# Reading a nanobody interface on a GNAT acetyltransferase

The starting design was a nanobody modelled against a GNAT family N-acetyltransferase. All structures and outcomes here came from computational prediction, and none was tested experimentally.

Target sequence: MSDMEIRDDRAGGRLEAFAGDEVVGHIEYFVLEAPERALVPVHTIVEPEHEGKGIAGSLARELYGIAAREGVVVAPLCPYVVKWAARHPEEAPAADPELLGAAAEWLKTHPGRF

Starting nanobody, numbered sequentially rather than by an antibody scheme: QVQLQESGGGLVQAGGSLRLSCATSTHLRNIYFMAWFRQAPGKEREFVAVLDLSDGSADYANSVKNRFTISRDNAKNTVYLQMNSLKPEDTAVYYCAAISYYPGNGYPVAKYNWGQGTQVTVSS

Backbone model:
């Protein structure tokens, strides 16, 4: 795999990493509208045969890149993105505590969503 | 619910040192990350440091690298922030945070718990 492509399925709330035509990993997210607009990653998956290749980190970096280009923030709820953001503070601005609480509350009130 | 209590703030001259403590109501093994954030008047809360309690690795904001050190004492269920070579720009309320995970709808969901904060004032 000389090239990996990341595609944002905004309607489906999925950021997908491709190796050729194969999805090798993805981030599932939702968009929170209040108290401010945020991308909320909730689940990060990399196919087992592709682990250890930096795919999850590339997905996290692209998610923050998308948020920056759209003028919105990221409020991470999935363990991988939380850890990745902590290790990359210049690329991953911290979310406001009130926003993180709102994201968690939204997820709790929409249990069938993910 | 994890309860957090910060202590150790105060007034210090530039170039001085302080050690902040964050005592938790639970064993540190039940927490994934412990972090410090700070907020100066009129500014947004910013990341300072994080400790991954599973492997002991730490990460820091660039503005505090090589001056601040996060550490832990598992026996006391306490995390520390050693702050050396303090500058007036470090003046802020410092908050500790615990990031734990609970079962969500089929996967772990981050839960953030915050302390009430401790004031650090660095005089020039």
């Amino acid at each position: 795999m000389s090239d990996m492509e990341i595609r944002d399925d905004r309607a489906g709330g999925r950021l997908e990493a491709f190796a050729g035509d194969e999805v090798v990993g993805h981030i599932e997210y939702f968009v929170l509208e209040a108290p401010e607009r945020a991308l909320v990653p909730v689940h990060t998956i990399v196919e087992p045969e592709h682990e250890g290749k930096g795919i999850a980190g590339s997905l996290a970096r692209e998610l923050y890149g998308i948020a920056a280009r759209e003028g919105v923030v990221v409020a991470p709820l999935c363990p991988y993105v939380v850890k990745w953001a902590a290790r990359h503070p210049e690329e991953a601005p911290a979310a406001d505590p009130e926003l993180l609480g709102a994201a968690a509350e939204w997820l709790k009130t929409h249990p069938g969503r993910f | 619910q994890v309860q957090l209590q910060e202590s150790g703030g105060g007034l210090v001259q530039a170039g001085g040192s302080l050690r902040l403590s964050c005592a938790t109501s639970t064993h540190l093994r039940n927490i994934y990350f412990m972090a410090w954030f700070r907020q100066a008047p009129g500014k947004e809360r910013e990341f300072v440091a994080v400790l991954d309690l599973s492997d002991g690795s730490a990460d820091y904001a660039n503005s505090v690298k090589n001056r601040f050190t996060i550490s832990r004492d598992n026996a006391k269920n306490t995390v520390y922030l050693q702050m050396n070579s303090l500058k007036p720009e470090d003046t802020a309320v410092y908050y500790c945070a615990a990031i734990s995970y609970y079962p969500g709808n089929g996967y772990p969901v981050a839960k953030y718990n915050w302390g009430q904060g401790t004031q650090v004032t660095v005089s020039s």

The nanobody straddled the target helix bearing Pro79, Val82, Lys83, Ala86 and Arg87. Its CDR1 lay against this helix, while CDR2 aspartates formed salt bridges with the lysine and arginine. CDR3 reached the target's Pro76–Leu77 loop and the strand carrying His43, and framework residues covered the target's Pro89, Ala94 and Pro97.

## Around the target's Pro79 and Val82

The first variant, I99L in CDR3, lowered computed binding. Ile99 had only grazed the target's Val82, yet with leucine the nanobody could not be placed reliably. So faint a contact did not explain the loss; isoleucine's branching may have helped shape the loop.

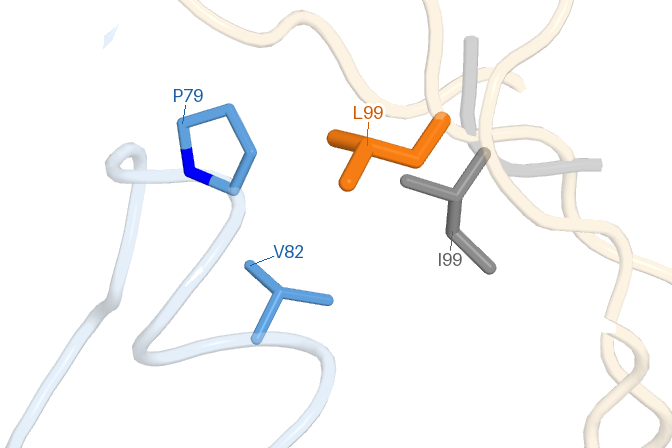
I99L near the target's Pro79 and Val82, with the old side chain gray, the new one orange and target residues blue. These views use one predicted model apiece and draw its polar contacts as dashes; the text goes by what most predictions agree on, which may be fewer bonds.

Computed binding also fell with F33D and Y112W together, and the pose became uncertain. Phe33 had rested on the target's Val82 and Lys83, while Tyr112 hydrogen-bonded to the target's Pro76 backbone and leaned on its Leu100. Either lost nonpolar surface or the missing hydroxyl could have mattered.

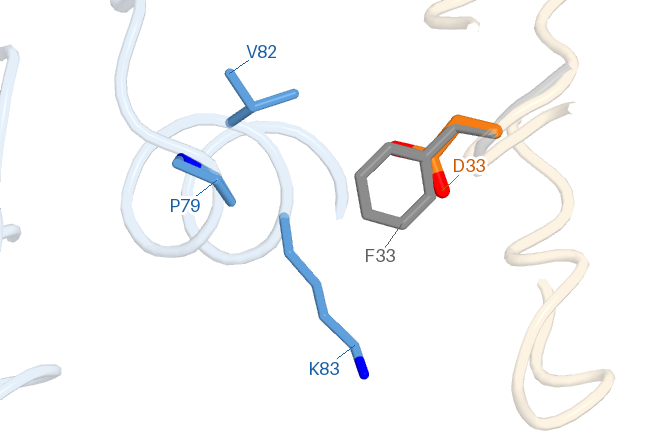
F33D, overlaid on the earlier pose, beside the target's Pro79, Val82 and Lys83.

Y112E alone sent computed binding down and left no dependable pose. Glutamate normally cannot donate a hydrogen bond to a backbone carbonyl and is a poor partner for the target's Leu100, so it probably failed at both of tyrosine's jobs.

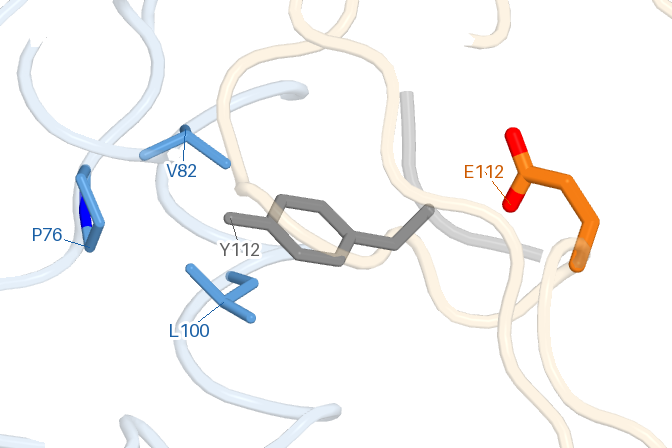
Y112E, overlaid on the earlier pose, with the target's Pro76, Val82 and Leu100.

Pairing V50E with S57Y reduced computed binding, again without a clear placement. Val50 had touched the target's Ala86, and Ser57 had hydrogen-bonded to its Arg87. A charge against alanine and a bulky ring replacing serine were both plausible costs.

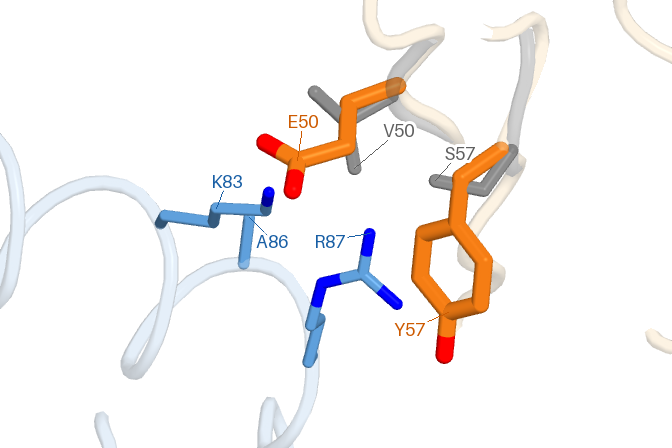
S57Y and V50E, overlaid on the earlier pose, near the target's Lys83, Ala86 and Arg87.

With Y101E, computed binding went up, and this variant became the running best. Tyr101 had lain against the target's Pro79, whereas glutamate found no consistent partner. The nanobody's Ile99 now settled against Val82, although its Asn105 lost a hydrogen bond to the target's Phe114 backbone. Removing the ring may have let CDR3 sit more comfortably.

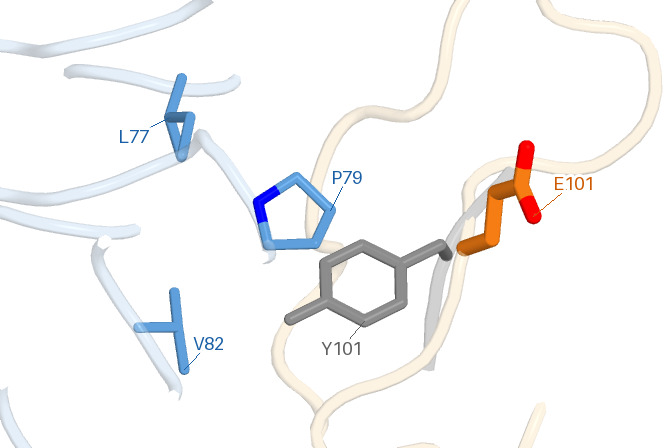
Y101E with the target's Leu77, Pro79 and Val82.

## CDR2 and the reach of CDR3

Y32L, D59G and Y107E together brought computed binding below the running best. Leu32 kept tyrosine's contact with the target's Pro79, but Gly59 gave up the one with Arg87. Where Tyr107 had covered the target's Val42, His43 and Phe114, glutamate reached only His43. Blame could not be divided among them.

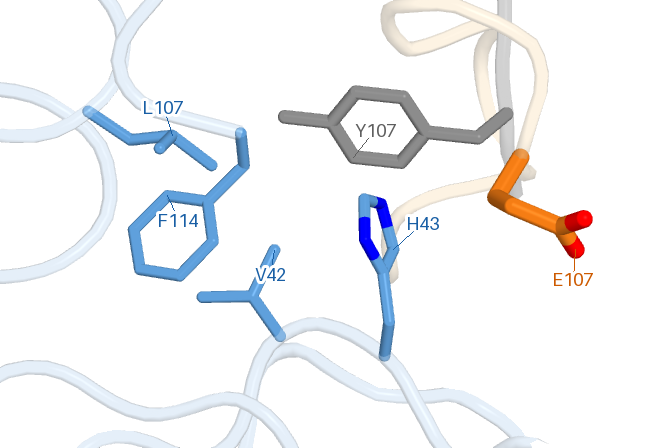
Y107E with the target's Val42, His43, Leu107 and Phe114.

Computed binding dropped sharply with S54E, D55F and Y107T, and no trustworthy pose emerged. Ser54 had lacked a regular partner, Asp55 by now only brushed the target's Lys83 and Arg87, and Tyr107 had spanned the His43 patch. Disturbing both CDR2 and CDR3 obscured the cause.

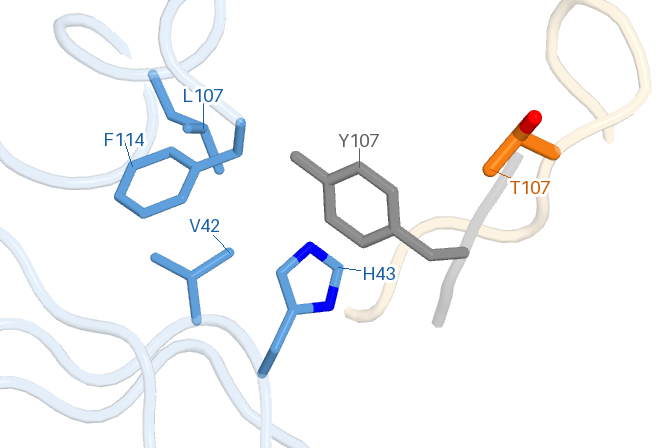
Y107T, overlaid on the earlier pose, with the target's Val42, His43, Leu107 and Phe114.

D55Y plus S57G produced a large fall in computed binding and an unresolved placement. The pair removed a negative charge near the target's Lys83 and Arg87, along with the serine hydroxyl that had bonded to Arg87. This basic patch may have preferred polar partners.

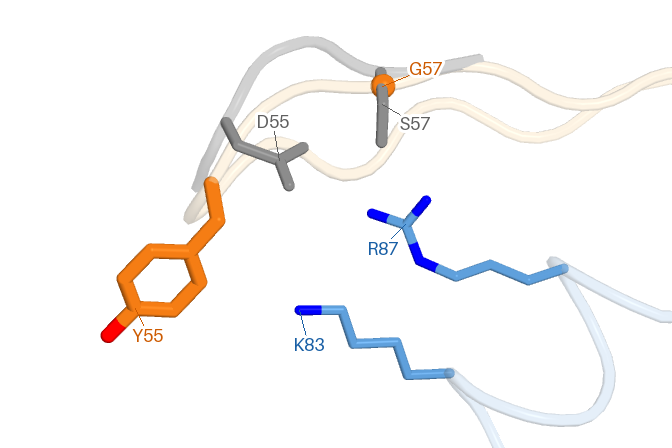
D55Y and S57G, overlaid on the earlier pose, beside the target's Lys83 and Arg87.

Next, Y102P took computed binding down and left the pose in doubt. Tyr102 had leaned on the target's Lys108. Proline removed that ring and restricted the backbone, so altered CDR3 geometry was a possible cause.

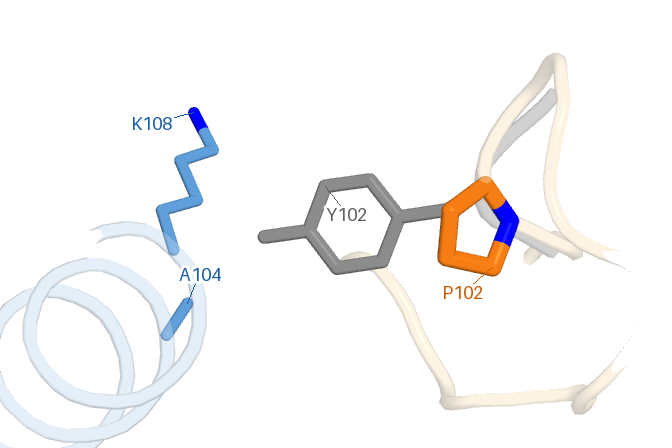
Y102P near the target's Ala104 and Lys108.

A110Y cut computed binding steeply, with no convincing complex. Ala110 had nestled against the target's Leu77, and their backbones shared a hydrogen bond. Such pairing needs a close approach, which a tyrosine probably obstructed.

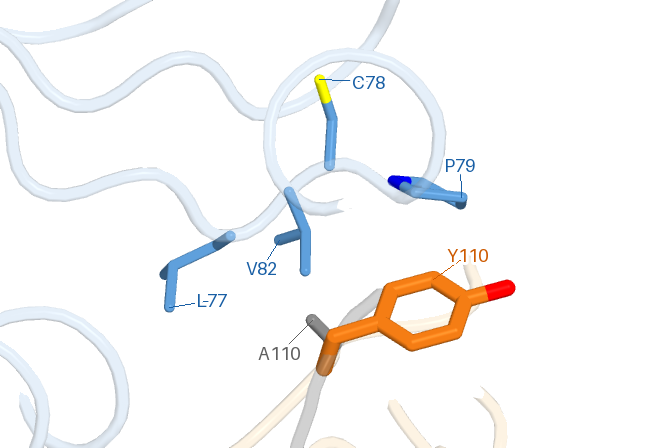
A110Y with the target's Leu77, Cys78, Pro79 and Val82.

## CDR1 and the target's His43 strand

Y32W, N105G and V109I raised computed binding, and all were carried forward. Trp32 still met the target's Pro79, Ile109 still met its Leu77 and Leu107, and neither Asn105 nor Gly105 had a lasting partner. The unchanged contacts did not explain the gain, though larger nonpolar side chains may have filled the same sites better.

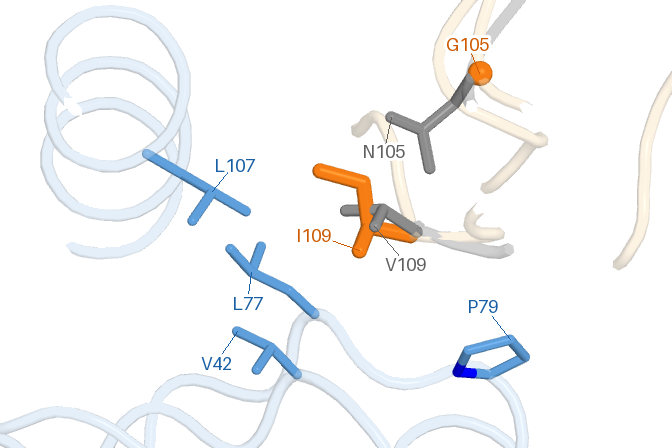
V109I and N105G with the target's Val42, Leu77, Pro79 and Leu107.

Under W32H, D59Q and Y107T, computed binding declined. His32 lost the target's Pro79, and Gln59 touched Ala86 and Arg87 but lacked aspartate's salt bridge. Thr107 kept a hydrogen bond to the target's His43 while releasing Val42 and Phe114. Elsewhere, the nanobody's Tyr102 left Lys108, and new contacts from its Asn62 to Glu90 and its Glu101 to Pro79 did not compensate.

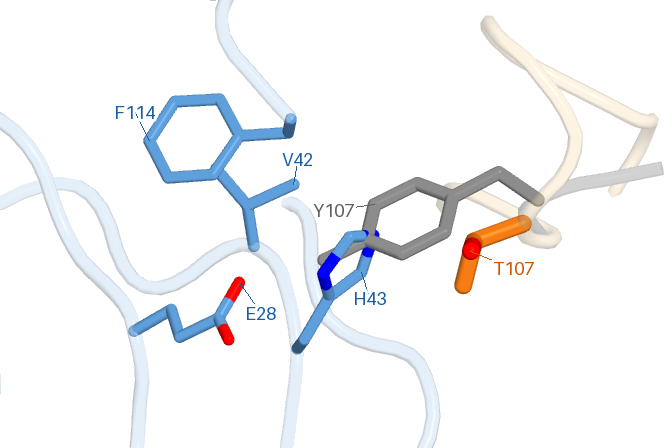
Y107T with the target's Glu28, Val42, His43 and Phe114.

Combining F33L and Y107I lifted computed binding greatly, making a new running best. Leu33 kept the target's Lys83 but released Val82, and neighbouring Trp32 spread onto both. Ile107 retained only a nonpolar contact with the target's His43. The nanobody's Asn62 gained Glu90, while its Tyr102 lost Lys108 and its Ile109 lost Leu77. Smaller Leu33 may have made room for the tryptophan, though neither substitution was tested alone.

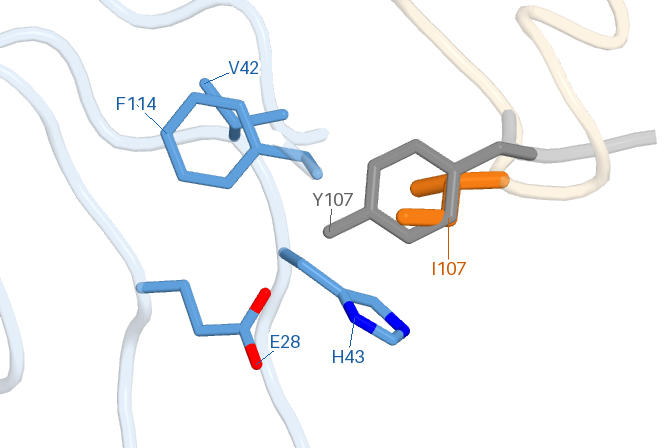
Y107I with the target's Glu28, Val42, His43 and Phe114.

W32F with I109V drove computed binding far down. Phe32 held the target's Pro79 and Lys83 but missed Val82, while Val109 still touched the target's Leu107. Both side chains had shrunk, suggesting that how fully they filled their sites mattered.

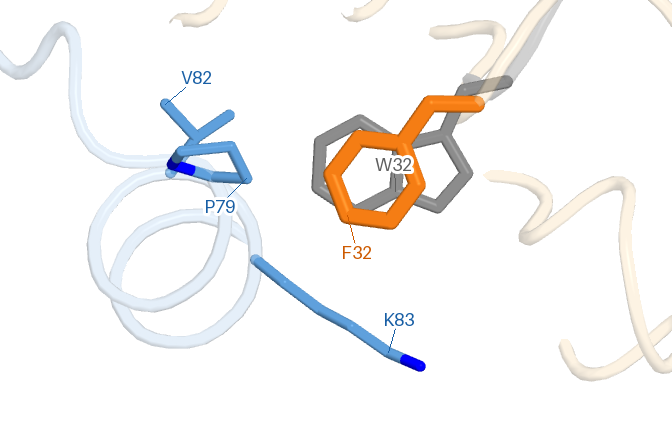
W32F with the target's Pro79, Val82 and Lys83.

## Along the helix, from Arg87 to Pro79

Computed binding plunged with V50I, D59R and Y112G, and the placement became unreliable. Isoleucine added bulk at the target's Ala86, arginine replaced a salt bridge to Arg87 with a like charge, and glycine removed the side chain serving Pro76 and Leu100. Any could have contributed.

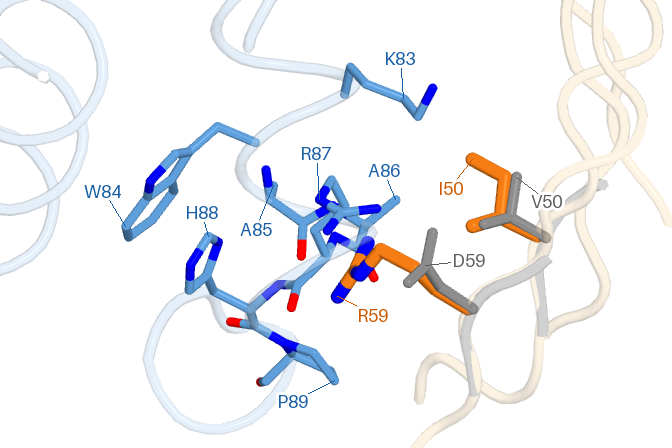
D59R and V50I, overlaid on the earlier pose, along the target's Lys83 to Pro89.

V50P by itself lowered computed binding substantially. Proline still touched the target's Ala86, and the nanobody's Ile109 regained Leu77, but its Trp32 and Ile99 lost Val82 and its Glu101 lost Pro79. Proline may have distorted the nanobody's strand and shifted the loops.

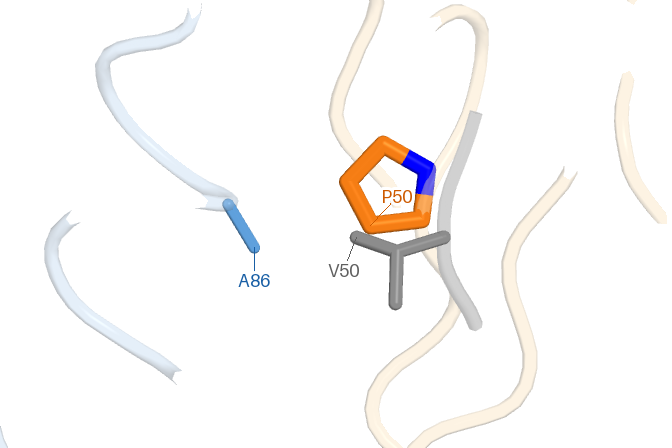
V50P beside the target's Ala86.

After I99M, computed binding was much lower and the pose unclear. Ile99 had been resting on the target's Val82. Methionine, like leucine earlier, is nonpolar but unbranched at the beta carbon, suggesting that shape mattered here.

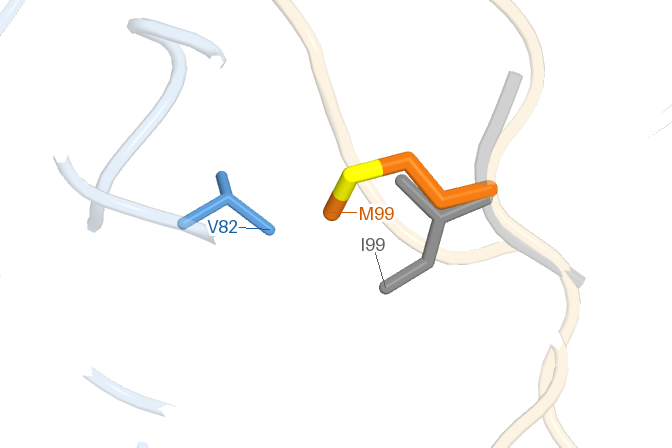
I99M, overlaid on the earlier pose, beside the target's Val82.

V50G caused a steep decline in computed binding, with no credible docking. Glycine removed the side chain that had met the target's Ala86, probably leaving a gap and loosening the nanobody's strand.

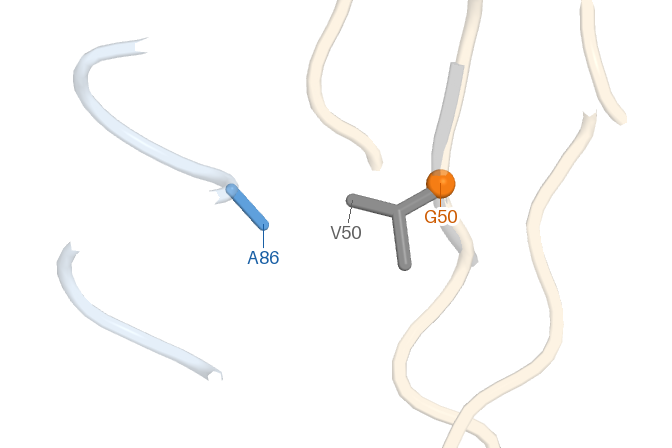
V50G, overlaid on the earlier pose, beside the target's Ala86.

Computed binding went far down with L33D and P108F, and the model offered no firm placement. Leu33 had contacted the target's Lys83, and the nanobody's Pro108 had met Pro79. Aspartate opposite lysine might seem attractive, but the pair sacrificed nonpolar surface and a rigid loop residue.

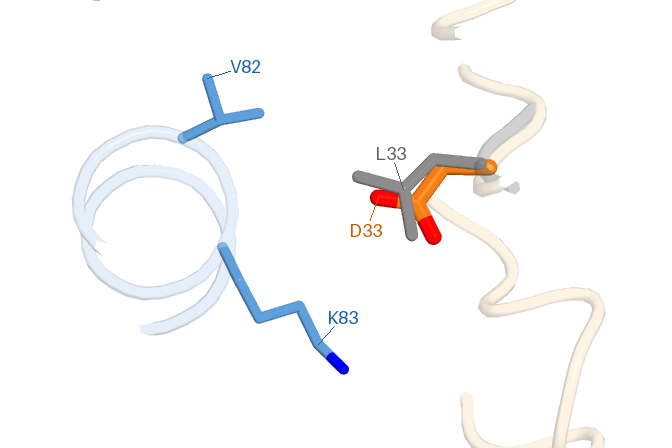
L33D, overlaid on the earlier pose, with the target's Val82 and Lys83.

## What this target wants

The best design overall carried Y32W, F33L, Y101E, N105G, Y107I and V109I. Its computed binding was far above the start's, and its interface was predicted with confidence.

Final sequence: QVQLQESGGGLVQAGGSLRLSCATSTHLRNIWLMAWFRQAPGKEREFVAVLDLSDGSADYANSVKNRFTISRDNAKNTVYLQMNSLKPEDTAVYYCAAISEYPGGGIPIAKYNWGQGTQVTVSS

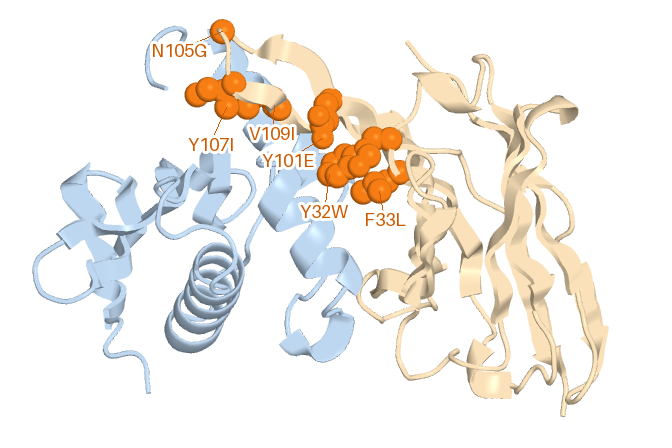
The final complex, with the target pale blue, the nanobody pale orange and side chains differing from the start as orange spheres.

The predictions favored closely fitted nonpolar cover on the central helix: the nanobody's Trp32 across the target's Pro79, Val82 and Lys83, with Leu33 at Lys83, Ile99 at Val82, Pro108 at Pro79 and Val50 at Ala86. Glutamate did better than tyrosine at nanobody position 101. Asp52 and Asp59 supplied salt bridges to the target's Lys83 and Arg87.

Beyond the helix, the predictions favored small Ala110 against the target's Leu77 and Tyr112 linking its Pro76 and Leu100. Isoleucines at nanobody positions 107 and 109 met the target's His43 and Leu107, although, like Trp32 and Leu33, they arrived in combinations. The framework contacts persisted.

The clearest things to avoid, judged by single substitutions, were leucine or methionine at nanobody position 99, glycine or proline at 50, proline at 102, a bulky ring at 110 and negative charge at 112. Variants placing aspartate at 33 or removing it from 55 or 59 also lost computed binding, always alongside other changes.